# Fitting a minibinder to a LEA type 2 family protein

The surface this binder covers is a largely hydrophobic patch, assembled from strands, loops and a helical stretch, with a few charged and polar side chains mixed in. It belongs to a LEA type 2 family protein from a Gemmatimonadales bacterium. The binder has 73 residues and three helices.

Target sequence: MKARLALLALPLAATLACSGIPKNFRDPEFQLSQVVVRGVGLTGGTMDLIVNVRNPNDFDLRGTRLQVGFDVENSHVGDIEYKDEFQVRKNDVATLTLPVRFNWSGVGTAVRAAIGYGDIPYKMRGQAIMRTPWGDRSIPFTREGRAPLTRTQSEPGATSLPPSPSR

Starting binder: SEAFEYMYRDMKYLYNLVTAALRKKKRGEPMTDEERAQLEIYEGMSEEQQQAFIDTYPGLKELMEEHRRAAQQ

Binder helix 1 runs across target V37, V40, L42 and the strand from L149 to R151. Helix 2 touches target L42, while helix 3 lies along target W104, S105, R112, A113 and Y117.

All structures and outcomes here are computational predictions, not measurements. Each step makes one mutation in the binder and compares it with the reference, the best design so far.

Step 1. Let's talk about F53Y, which is predicted to hurt binding badly. Binder F53, on helix 3, rests against target L42, and the tyrosine variant cannot be placed reliably. The only addition is a hydroxyl, which may be costly to bury beside a leucine. The starting design stays the reference.

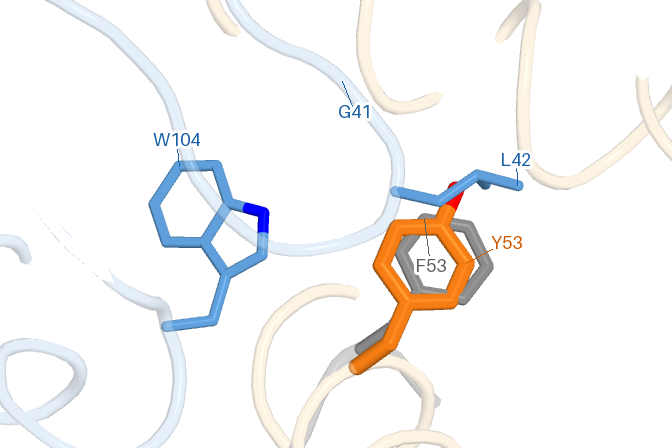
F53Y near target G41, L42 and W104, with the old side chain in gray, the new one in orange and target residues in blue. These views use one predicted model apiece and draw its polar contacts as dashes; the text follows the consensus of the predictions, so the two can differ.

Step 2. So, E34M versus the reference: predicted binding is about the same. On helix 2, binder E34 only grazes target P162, and methionine finds no lasting partner. The binder shifts, losing its D10 salt bridge to target R151 and helix 3 contacts with target R112 and A113, at little apparent cost. E34 stays.

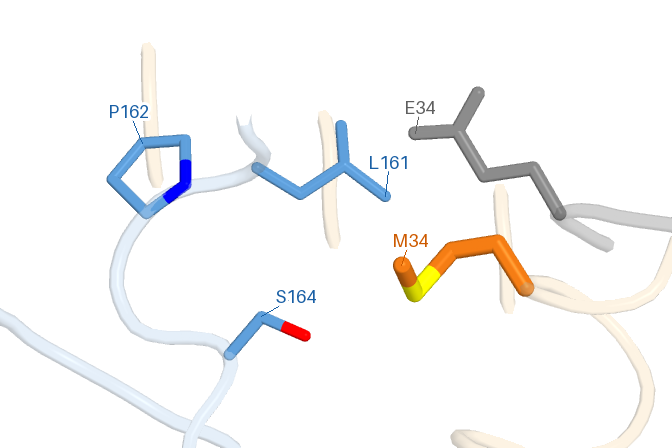
E34M with target L161, P162 and S164.

Step 3. Computed for L14T: weaker binding. Binder L14 reaches from helix 1 to target G41, L42 and L161, while the threonine variant has no dependable pose. A shorter, polar side chain probably covers these nonpolar loop residues poorly.

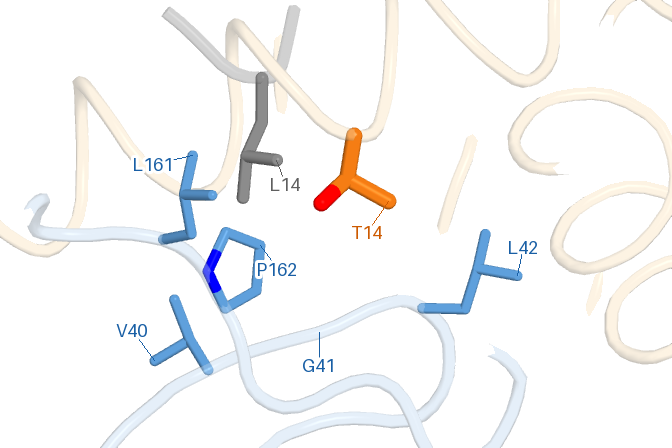
L14T with target G41, L42 and L161.

Step 4. Versus the reference, H67E is expected to bind about equally well. Binder H67, late in helix 3, packs against and hydrogen bonds to target Y117, whereas glutamate just brushes G116. The binder moves and trades contacts elsewhere, which may offset the loss. The mutation is not kept.

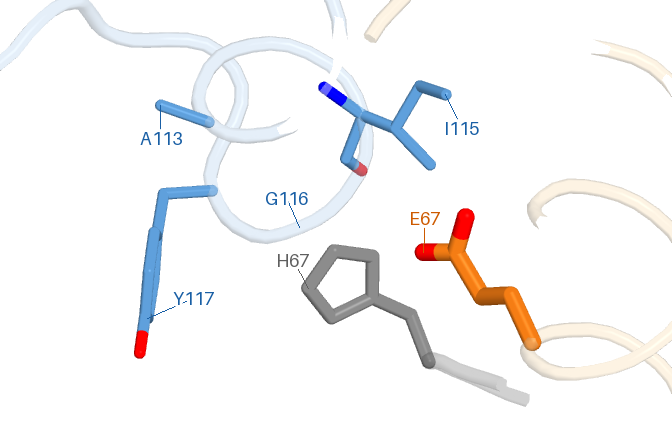
H67E beside target G116 and Y117.

Step 5. Let's look at M7Q, which hurts predicted binding. Binder M7, on helix 1, nestles among target V37, V40 and I115. With glutamine, the binder's placement becomes uncertain. The two side chains are similar in length, so the likely problem is a polar amide in a greasy cluster.

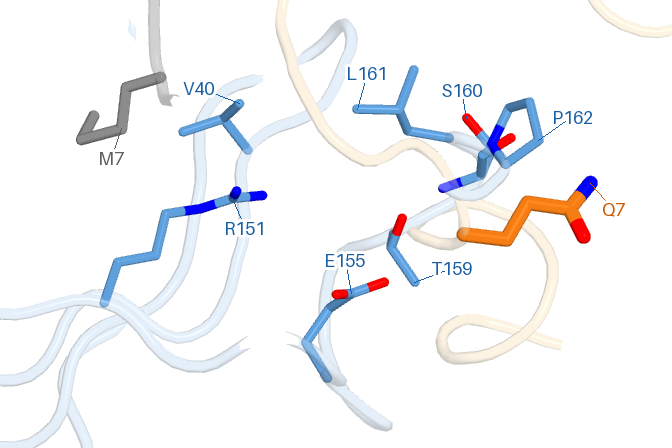
M7Q overlaid on the reference pose, with target V40, R151 and L161.

Step 6. F4W against the reference: the two are modelled to bind much alike. Binder F4, early in helix 1, lies on target G116, while tryptophan only skims I115. As the pose shifts, binder Y13 gains target P165 and binder L14 loses target L161. The bigger ring brings no clear benefit, so F4 stays.

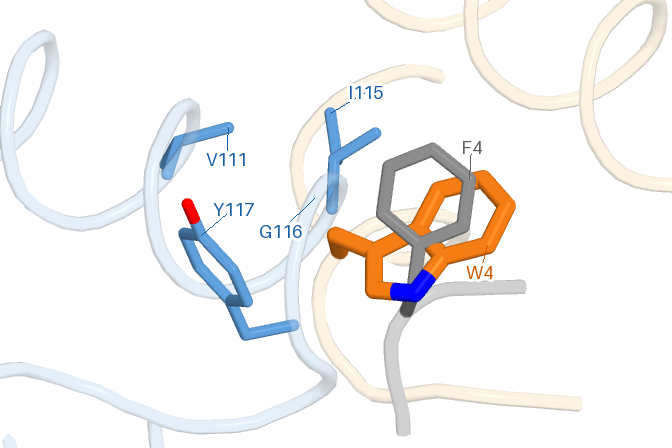
F4W near target I115, G116 and Y117.

Step 7. Computed for Q38F: much weaker binding. Binder Q38, on helix 2, has only glancing contact with target L42 and S160, and the variant finds no convincing pose. Such light contacts do not explain so large a loss.

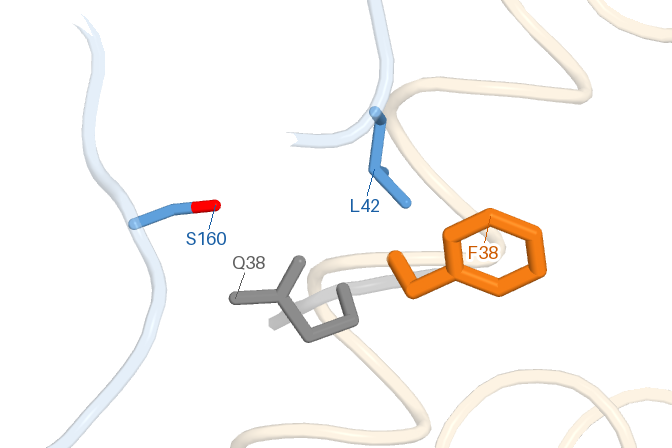
Q38F overlaid on the reference pose, with target L42 and S160.

Step 8. Versus the reference, L14M is predicted to bind worse. Methionine keeps the contact with target L42 but gives up G41 and L161. Together with L14T, this suggests that leucine's shape matters as well as its hydrophobicity.

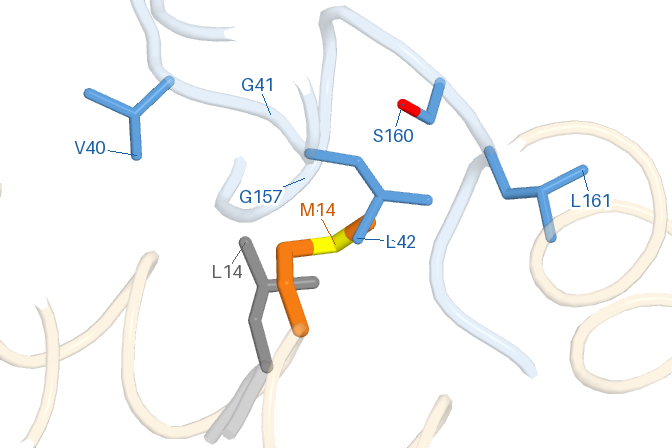
L14M among target G41, L42 and L161.

Step 9. Let's talk about L14P, which sharply weakens modelled binding. Leucine's packing on target G41, L42 and L161 gives way to an unreliable pose. Proline also lacks the backbone NH that a helix uses for hydrogen bonding, so it may distort helix 1.

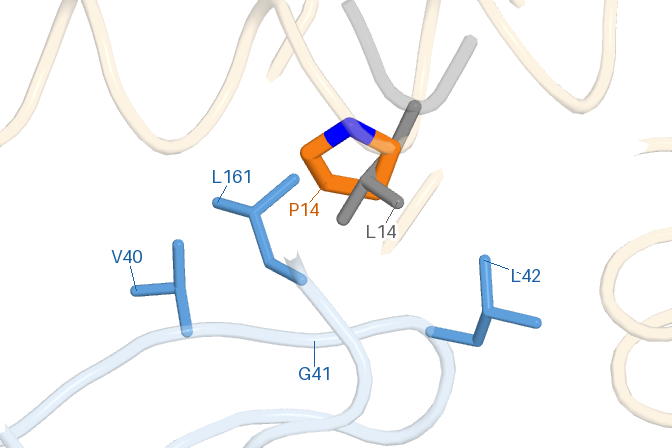
L14P overlaid on the reference pose, with target V40, G41, L42 and L161.

Step 10. So, G59F versus the reference: the variant is predicted to bind far more tightly. Binder G59, on helix 3, has no stable contact, whereas phenylalanine lies against target T109, R112 and A113. The ring probably buries exposed surface on the target helix, and replacing glycine may also steady the binder's own helix. The pose shifts, and binder D10 loses its salt bridge to target R151, while binder L14 and T56 leave target L161 and R112, respectively. G59F becomes the reference.

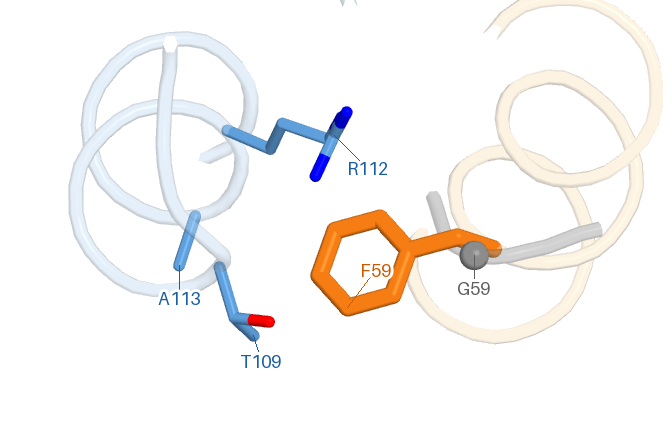
G59F with target T109, R112 and A113.

Step 11. Computed for L60F: tighter binding. Binder L60 touches target R112 in the starting design but has no steady partner in the current reference. Phenylalanine reaches target W104, R112 and I115, plausibly filling space that leucine leaves open. Binder T56 also gains a hydrogen bond to target R112. The reference now carries both G59F and L60F.

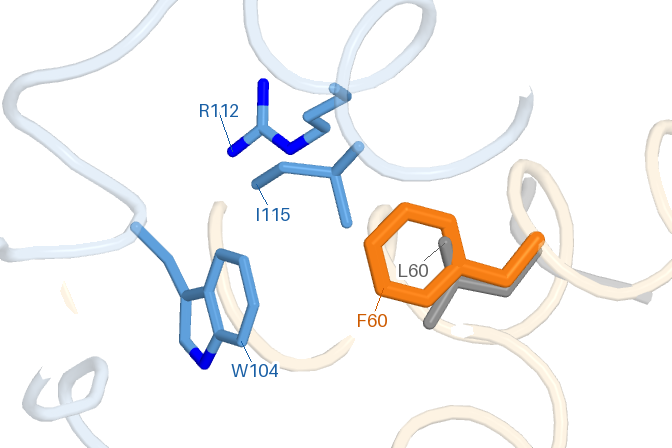
L60F with target W104, R112 and I115.

Step 12. Versus the reference, D33E is expected to bind about as well. Neither acid makes lasting contact with the target from this spot on helix 2, and the charge is unchanged. D33 stays.

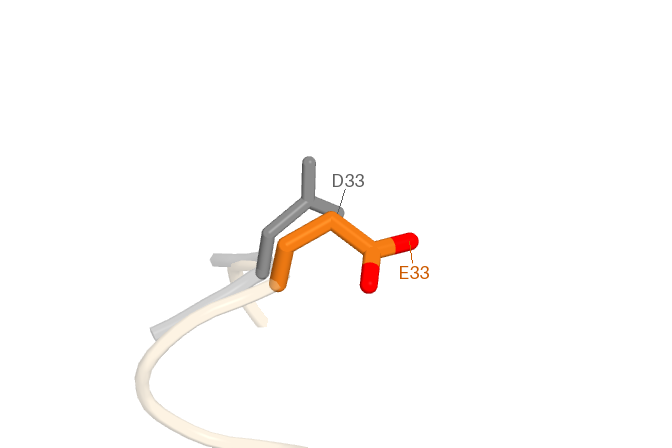
D33E, with no target residue close enough to draw.

Step 13. Consider K26R, which leaves predicted binding essentially unchanged. This helix 1 mutation swaps one positive side chain for another, and neither engages the target consistently. K26 stays.

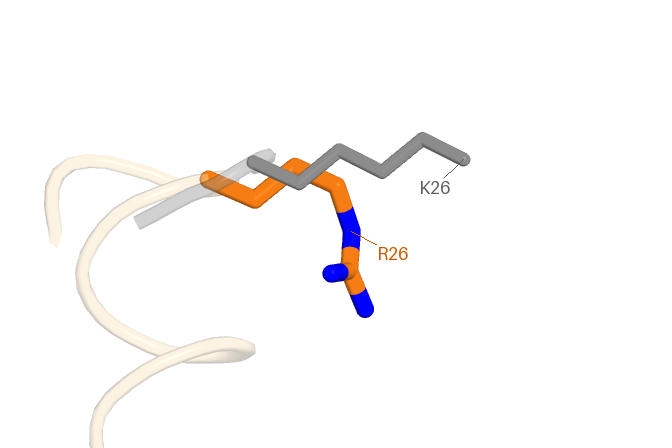
K26R, with no target residue near enough to show.

Step 14. F53Y again, now against the updated reference: predicted binding is far weaker. Tyrosine touches target L42 as phenylalanine does, but binder L14 loses that same partner and binder F4 loses target I115. Accommodating the hydroxyl may disturb how helix 1 sits. Both backgrounds favor phenylalanine.

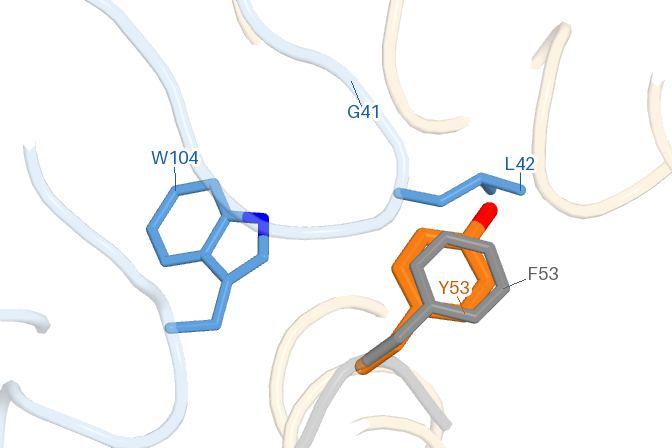
F53Y with target G41, L42 and W104.

Step 15. Computed for Q49E: roughly unaltered binding. Binder Q49, on helix 3, brushes target T43 and S105, and glutamate brushes only S105. The position seems peripheral enough to tolerate a charge, and the reference is unchanged.

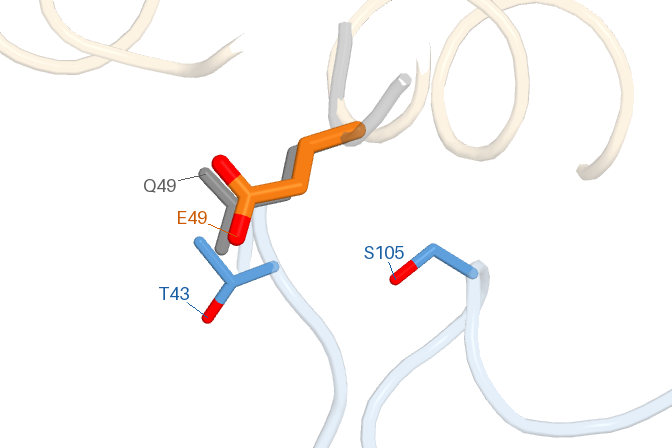
Q49E near target T43 and S105.

Step 16. Versus the reference, A3W is modelled to bind far worse. Binder A3, at the start of helix 1, sits against target L149 and T150. Tryptophan adds target V37, I115 and R151, plus a hydrogen bond to the I115 backbone, and the binder's D10 salt bridge returns. However, binder M7, F60 and H67 lose their packing on target V37, R112 and Y117, respectively. The bulky ring may win its contacts by prying the rest of the interface loose.

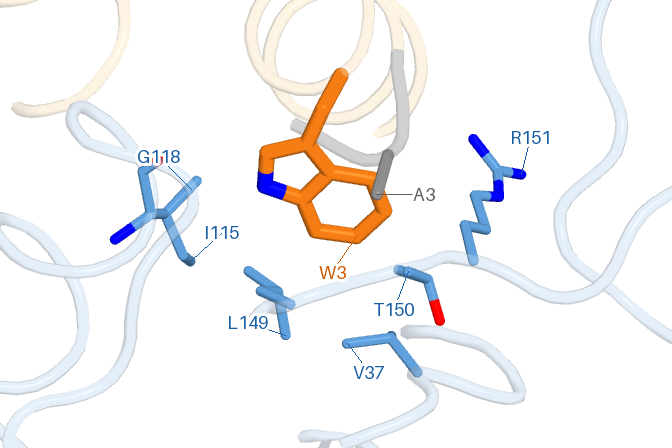
A3W among target V37, I115, L149, T150 and R151.

Step 17. Let's turn to A52L, which is predicted to hurt binding severely. Like alanine, leucine meets target W104 and S105 from helix 3. Binder D10 gains target V40, but binder E48 leaves target S105 and binder T56 loses its hydrogen bond to target R112. A small side chain probably lets this helix sit close.

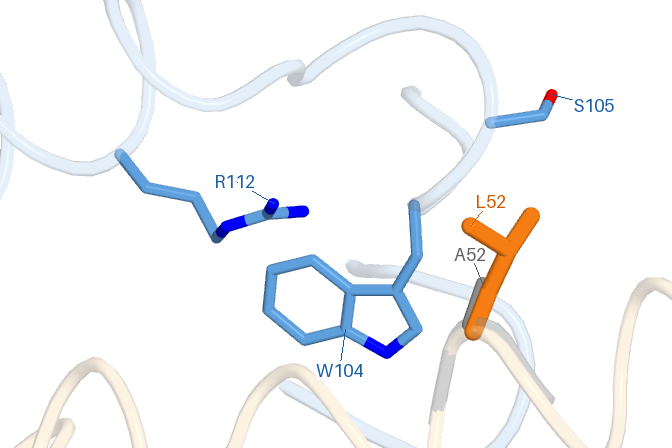
A52L beside target W104, S105 and R112.

Step 18. So, A3N versus the reference: the variant is expected to bind more weakly. Asparagine keeps target L149 and T150, touches V37 and hydrogen bonds to its backbone. Binder E66 also gains a hydrogen bond to target Y117. These gains do not explain the result, though stripping water from the amide could carry a cost.

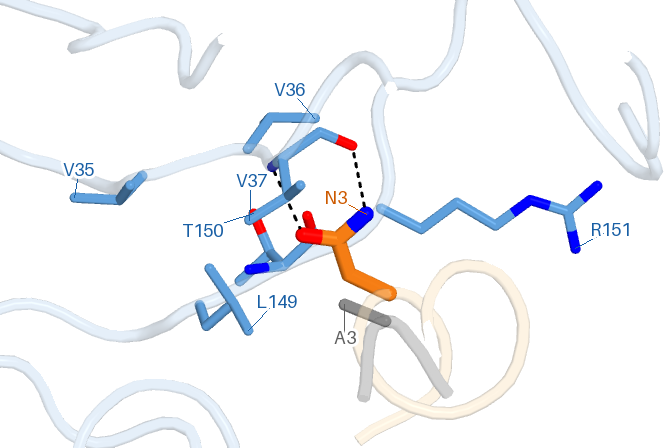
A3N near target V37, L149 and T150.

Step 19. Computed for F60Q: much weaker binding. Glutamine trades the ring's packing on target W104, R112 and I115 for a hydrogen bond to the R112 backbone. Binder F4 and L14 lose target I115 and L42, respectively, and binder H67 loses its hydrogen bond to the backbone of target G116. With leucine also trailing phenylalanine, this site appears to want a large nonpolar side chain.

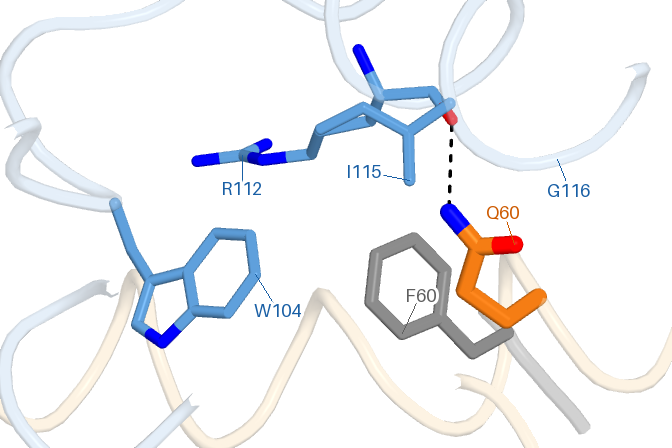
F60Q with target W104, R112, I115 and G116.

The best design carries G59F and L60F. It is predicted to bind far better than the starting design, and its interface is modelled with confidence.

Final binder: SEAFEYMYRDMKYLYNLVTAALRKKKRGEPMTDEERAQLEIYEGMSEEQQQAFIDTYPFFKELMEEHRRAAQQ

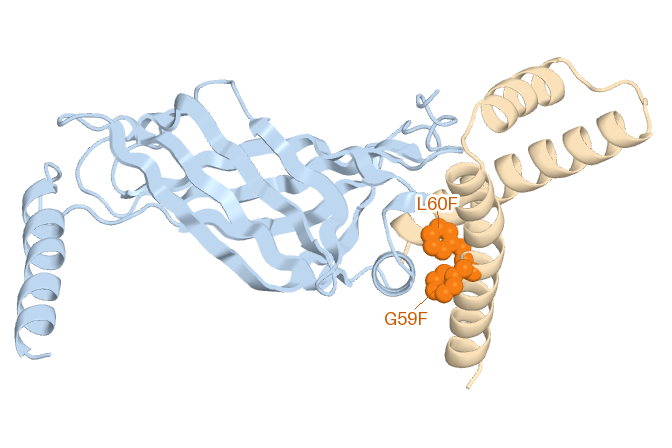
The final complex, with the target in pale blue, the binder in pale orange and the side chains that differ from the start as orange spheres.

For this target, the predictions favor well-fitted hydrophobic packing. On binder helix 3, phenylalanines at 59 and 60 cover target W104, T109, R112, A113 and I115, while binder T56 hydrogen bonds to that arginine. Around target L42, the preferred binder residues are leucine at 14 and phenylalanine at 53. Target V37, V40 and I115 suit a nonpolar side chain such as binder M7. Alanine fares best of the residues tried at binder positions 3 and 52, where room seems limited.

Binder positions 4, 26, 33, 34, 49 and 67 each tolerate the one mutation tried, and the salt bridge to target R151 looks dispensable. The predictions argue against polar groups at binder positions 3, 7, 14, 53 and 60, proline or methionine at 14, phenylalanine at 38, and extra bulk at 3 or 52, even when it creates new contacts.